Designing a nanobody against an Hpt domain-containing protein

The target, an Hpt domain-containing protein from Rhodobacterales: MIDWAQVDELRDDMGDAFADIVAVFLEEVTEGLAQLDDCNDDGALAAGLHFLKGAALNLGFRDFATLCAEGEHQANAGRGGQVDLAAIRRCHATSREQFLAGLAQRAA

The starting nanobody, numbered sequentially along its chain: QVQLQESGGGLVQAGGSLRLSCAVSGIDVSGAIMYWYRQAPGKQRELVAIILPLNKVVYADSAKGRFTISRDNTKNTVYLQMDNLKPEDTAVYYCNAQDSEGSYWGQGTQVTVSS

Every structure here is computed, and every reported effect comes from a prediction rather than a measurement.

Q: Consider G31E in the binder's CDR1 together with I50Y in CDR2. Do they raise, lower or preserve predicted binding?

A: They lower it greatly, and both are dropped. Gly31 only grazes the target's His50, while Ile50 rests against the target's Ile21. The variant cannot be placed reliably, so its contacts are unknown. Tyrosine may crowd the space beside Ile21, but either change could be responsible.

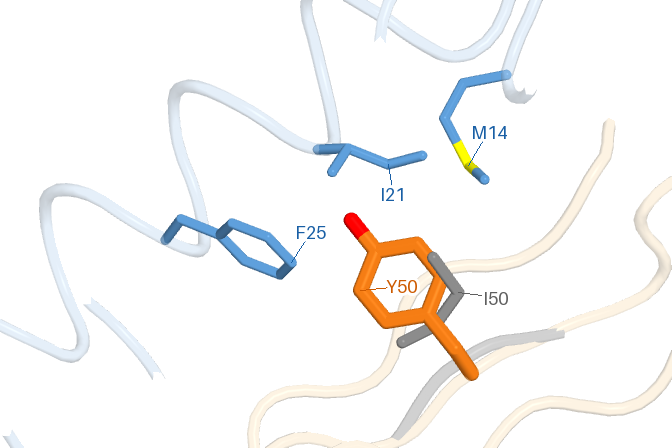
I50Y laid onto the earlier pose near Met14, Ile21 and Phe25, with the old side chain gray, the new one orange and target residues blue. Throughout, dashed lines are the polar contacts of just the one model drawn; the text follows the consensus of the predictions, so the two can differ.

Q: Would I33F in CDR1 with E101D in CDR3 alter predicted binding relative to the starting design?

A: Yes, it strengthens, and both changes are kept. Ile33 meets the target's Phe25 and Asn58, whereas Phe33 meets Phe25, Gly54 and Ala55. Small residues like glycine and alanine plausibly leave room for a flat ring. Glu101 has no stable contact, and Asp101 just brushes the target's His50 and Lys53. Neither change can be credited separately.

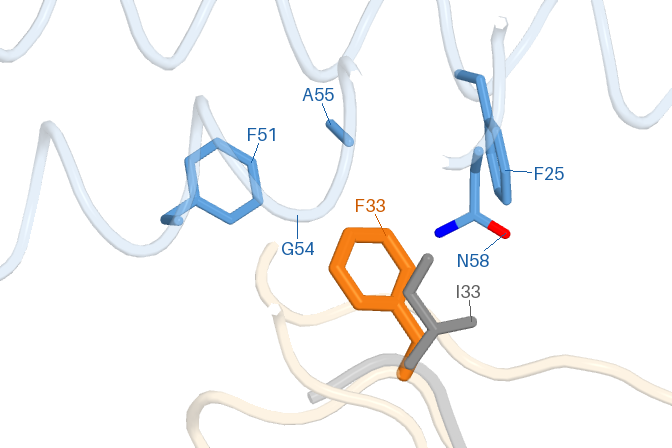
I33F with the target's Phe25, Phe51, Gly54, Ala55 and Asn58.

Q: Does V58M in CDR2 leave predicted binding unchanged?

A: No, it goes down, so Val58 stays. Both side chains lie against the target's Asp20, Ile21 and Val24. Nearby, the binder's Lys56 gains contact with the target's Glu28, but the binder's Leu54 loses its backbone hydrogen bond to that residue. The longer methionine may nudge the loop while finding no new partner.

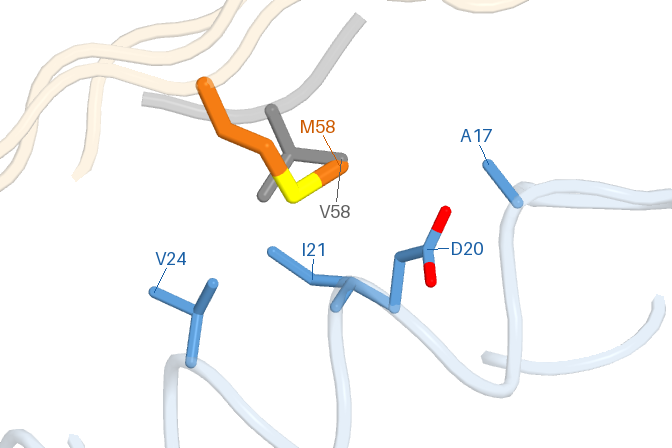
V58M with the target's Ala17, Asp20, Ile21 and Val24.

Q: Compared with the best design so far, does L54F in CDR2 improve predicted binding?

A: Yes, it improves, and Phe54 is carried forward. Leu54 touches the target's Glu28, Glu31 and Phe51. Phenylalanine keeps these contacts and the backbone hydrogen bond to Glu28, and also reaches Gly32 and Gln35. The broader ring probably covers this helical surface more fully. Elsewhere, the binder's Lys56 settles against Glu28, and its Ser100 gains a hydrogen bond to the target's His50 backbone.

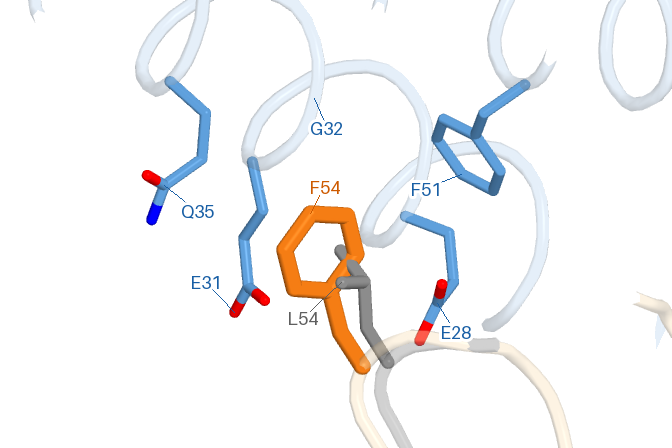
L54F with the target's Glu28, Glu31, Gly32, Gln35 and Phe51.

Q: Consider D99Y in CDR3. Does it raise, lower or preserve predicted binding?

A: It lowers it sharply, and Asp99 stays. Aspartate makes only glancing contact with the target's His50, yet with tyrosine no dependable binding arrangement emerges. So light a contact does not explain the loss. The aspartate's charge or its influence on loop shape may matter.

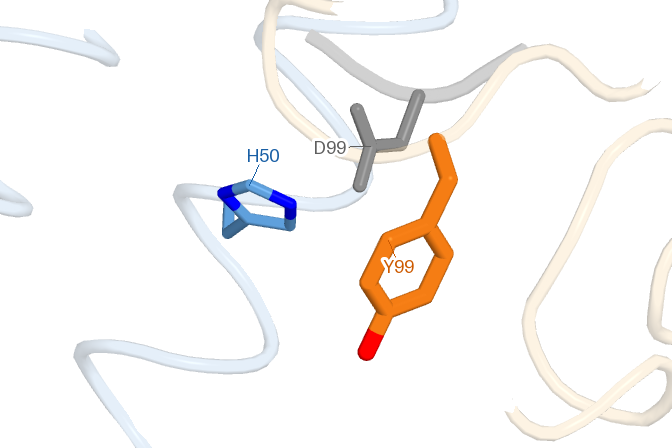
D99Y with the target's His50.

Q: Would F54V with V58T, both in CDR2, give different predicted binding from the best design so far?

A: Yes, much weaker, and both are discarded. Phe54 spans the target's Glu28, Glu31, Gly32, Gln35 and Phe51, while Val58 sits against Asp20, Ile21 and Val24. The variant's position on the target is uncertain. Valine probably covers less than the ring, and threonine brings a hydroxyl to a largely nonpolar patch, but their effects cannot be separated.

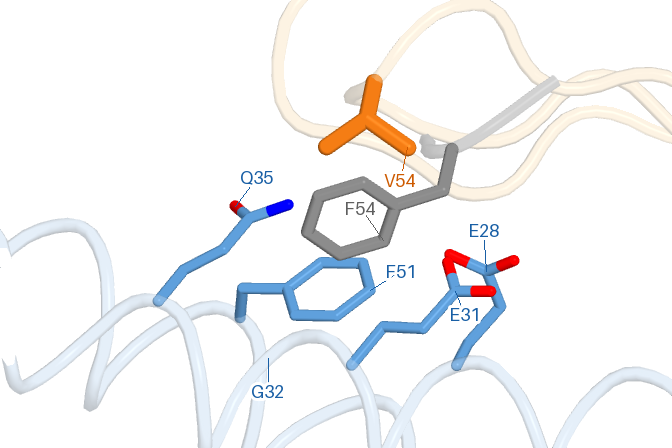
F54V with the target's Glu28, Glu31, Gly32, Gln35 and Phe51.

Q: Does S100A in CDR3 leave predicted binding unchanged?

A: No, it rises greatly, and Ala100 is kept. Ser100 forms hydrogen bonds with the target's His50, including its backbone, and touches Lys53. Alanine gives up those bonds and nestles against both residues. A small nonpolar group seems to suit this spot, perhaps because the hydroxyl's bonds do not repay the cost of removing it from water.

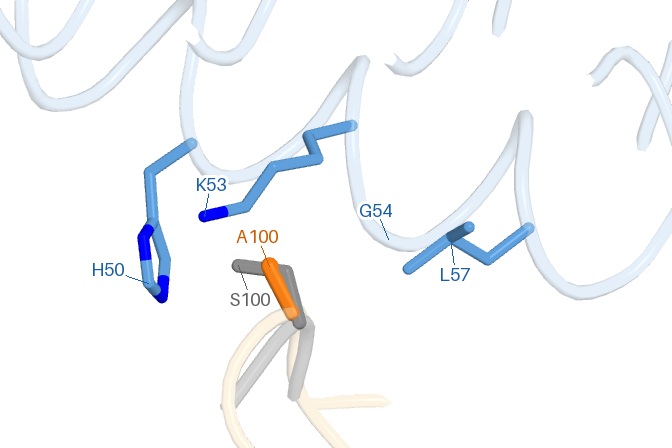
S100A with the target's His50, Lys53, Gly54 and Leu57.

Q: Set against the best design so far, does K56S in CDR2 improve predicted binding?

A: Yes, it improves, and Ser56 is adopted. Lys56 lies along the target's Val24, Glu27 and Glu28 and forms a salt bridge with Glu31. Serine loses the bridge and the Glu27 contact, but keeps the rest, including a backbone hydrogen bond to Glu28, and adds a side-chain hydrogen bond to Glu28. A short donor may be worth more here than an ion pair made by a long, flexible side chain.

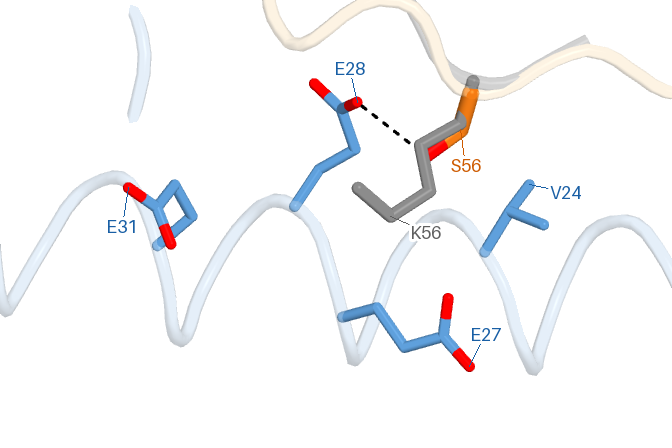
K56S with the target's Val24, Glu27, Glu28 and Glu31.

Q: Consider F33Y in CDR1. Does it raise, lower or preserve predicted binding?

A: It lowers it greatly, so Phe33 stays. Phenylalanine fits against the target's Phe25, Phe51, Gly54 and Ala55. Tyrosine gains a hydrogen bond to the Ala55 backbone but loses Phe51, and the binder's Ser56 loses its close fit and backbone bond with the target's Glu28. Accommodating the hydroxyl may shift the binder enough to disturb CDR2.

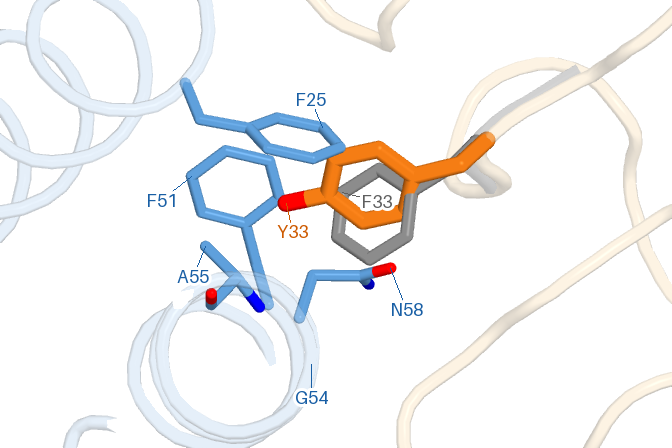
F33Y with the target's Phe25, Phe51, Gly54, Ala55 and Asn58.

Q: Would D99S in CDR3 make any difference to predicted binding?

A: Yes, it becomes far weaker, and the change is dropped. Asp99 brushes the target's His50, while serine has no lasting contact. Hydrogen bonds also vanish between the binder's Gln98 and the target's Asn58, and between the binder's Asp61 and the target's Asp16 backbone. Since both a large and a small neutral replacement fare badly, the carboxylate itself may help position the loop.

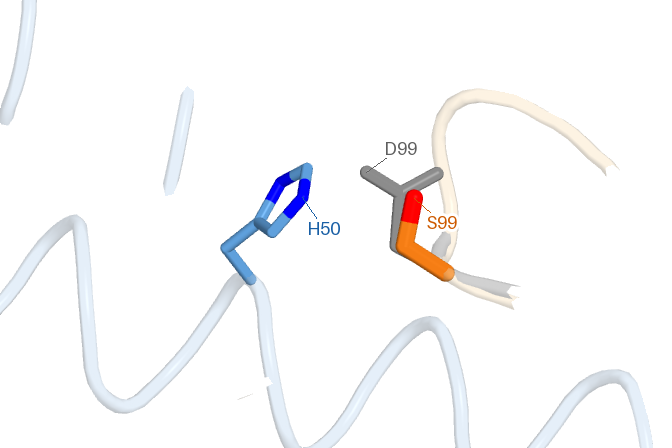
D99S with the target's His50.

Q: Does L52V in CDR2 leave predicted binding unchanged?

A: No, it falls, and Leu52 is retained. Both side chains touch the target's Val24, Phe25 and Glu28, but their neighbors respond. The binder's Phe33 trades contact with the target's Gly54 for Glu28, and its Ser56 loses its hydrogen bonds to Glu28. Leucine's extra length may maintain the spacing these interactions need.

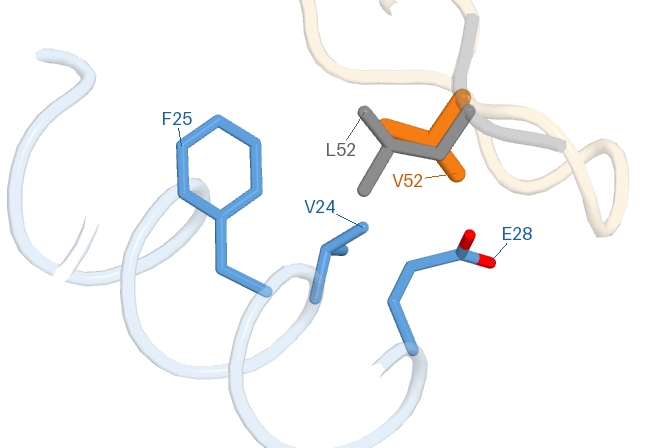
L52V with the target's Val24, Phe25 and Glu28.

Q: Compared with the best design so far, does A100Y in CDR3 improve predicted binding?

A: No, it declines steeply, and Ala100 stays. Alanine touches the target's His50 and Lys53, while tyrosine keeps only Lys53. Farther away, the binder's Ser56 parts from the target's Val24, and its Asp61 from the target's Asp16. The ring is probably too bulky and displaces the binder.

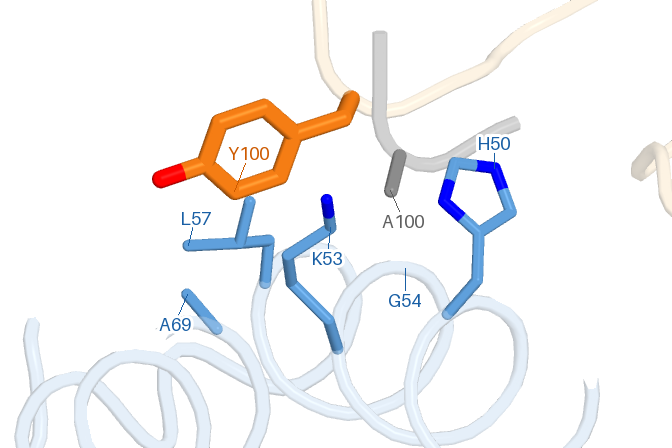
A100Y with the target's His50, Lys53, Gly54, Leu57 and Ala69.

Q: Consider F33T in CDR1. Does it raise, lower or preserve predicted binding?

A: It lowers it greatly and is discarded. Where Phe33 meets the target's Phe25, Phe51, Gly54 and Ala55, threonine only skims Phe25. The binder's framework residues Leu47 and Asp61 also lose the target's Met14 and Asp16, respectively. Together with the tyrosine result, this suggests a site that needs filling with a large, wholly nonpolar side chain.

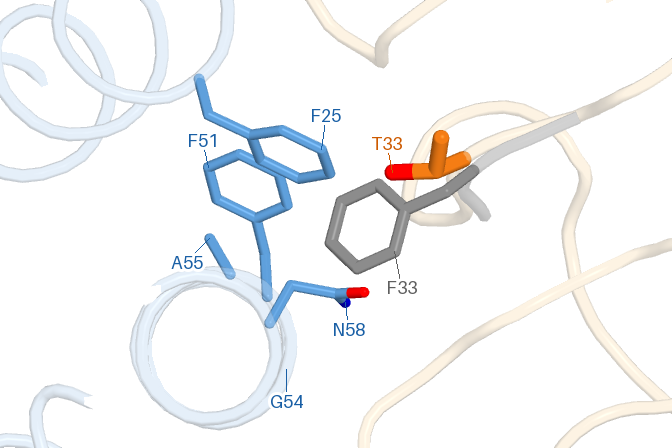
F33T with the target's Phe25, Phe51, Gly54, Ala55 and Asn58.

Q: Would V58N in CDR2 with A100N in CDR3 shift predicted binding from that of the best design so far?

A: Yes, it is much weaker, and neither is kept. The binder's Asn58 retains the target's Val24 but loses Asp20 and Ile21. Asn100 merely grazes His50, Lys53 and Gly54 in place of alanine's closer fit. The binder's Tyr35, Leu47 and Ile50 find new contacts, but Phe33 loses the target's Phe51 and Ala55, and Leu47 loses Met14. Polar amides may suit these sites poorly, though either change could dominate.

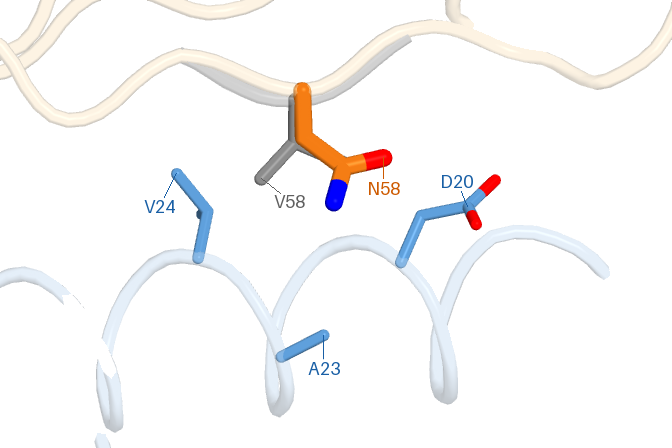
V58N near the target's Asp20, Ala23 and Val24, with the old binder laid onto the new pose.

Q: Does F33Y in CDR1 combined with A100P in CDR3 leave predicted binding unchanged?

A: No, it drops sharply, and both are set aside. Tyr33 keeps phenylalanine's partners and adds hydrogen bonds to the target's Phe51 and Ala55 backbones. Pro100 keeps His50 and Lys53 and adds Gly54. However, the binder's Ser56 again loosens from the target's Glu28, and its Asp61 loses the bond to Asp16. F33Y alone already causes a large predicted loss, so proline's own effect is unclear.

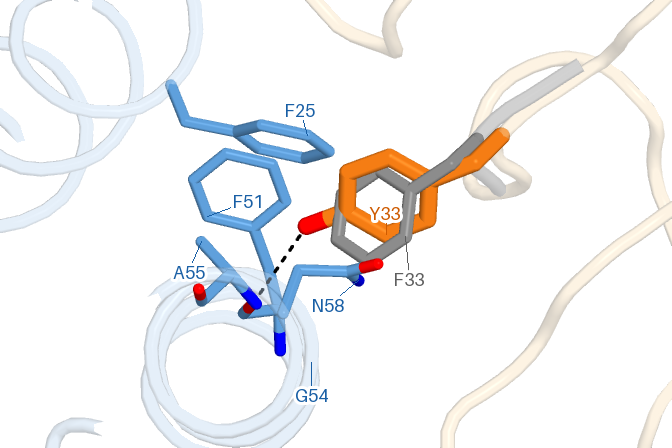
F33Y in the paired variant, with the target's Phe25, Phe51, Gly54, Ala55 and Asn58.

Q: Relative to the best design so far, does A32F in CDR1 with V58A in CDR2 improve predicted binding?

A: Yes, it improves, and both are kept. Position 32 makes no stable target contact before or after, and Ala58 preserves valine's contacts with the target's Asp20, Ile21 and Val24. The binder's Leu47 now reaches Ile21, and its Asp99 closes on the target's His50 with a hydrogen bond. Alanine may permit a closer approach, or Phe32 may reshape its loop; neither is tested alone.

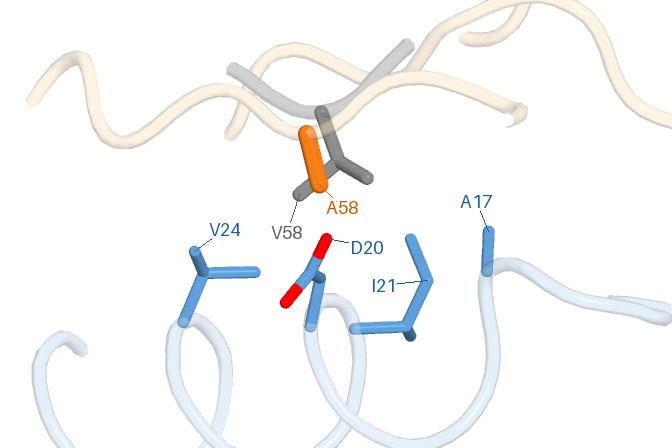
V58A with the target's Ala17, Asp20, Ile21 and Val24.

This variant is the best design overall, carrying A32F, I33F, L54F, K56S, V58A, S100A and E101D. Its modelled interface is confident, and its predicted binding is far better than the starting design's.

The final sequence: QVQLQESGGGLVQAGGSLRLSCAVSGIDVSGFFMYWYRQAPGKQRELVAIILPFNSVAYADSAKGRFTISRDNTKNTVYLQMDNLKPEDTAVYYCNAQDADGSYWGQGTQVTVSS

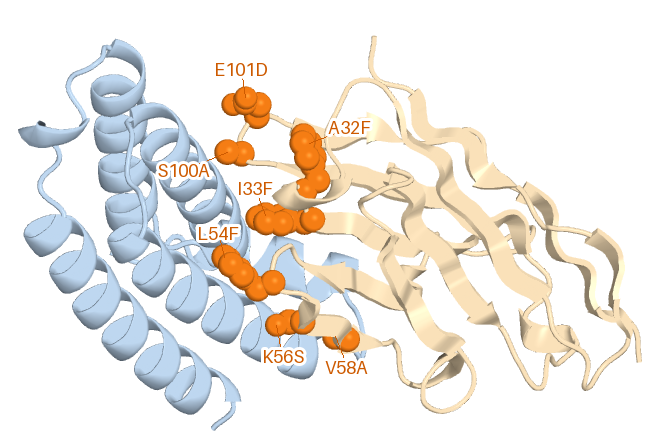
The whole final complex, with the target pale blue, the binder pale orange and side chains that differ from the start as orange spheres.

The predictions favor a binder that covers the target's helices with well-sized nonpolar side chains. Phenylalanine at binder position 33 suits the target's Phe25, Phe51, Gly54 and Ala55, and another at 54 suits the surface around Glu28, Gly32 and Gln35. Leucine at 52 lies over Val24 and Phe25. Small nonpolar residues are favored at 100, against His50 and Lys53, and at 58, against Ile21 and Val24, although alanine at 58 is supported only alongside Phe32.

Among polar residues, the predictions favor serine at binder position 56, bonded to the target's Glu28, and aspartate at 99 beside His50. They weigh against tyrosine or threonine at 33, valine at 52, methionine at 58, serine or tyrosine at 99 and 100, and changes that loosen CDR2 from Glu28. An added hydrogen bond appears to help only when the surrounding fit survives.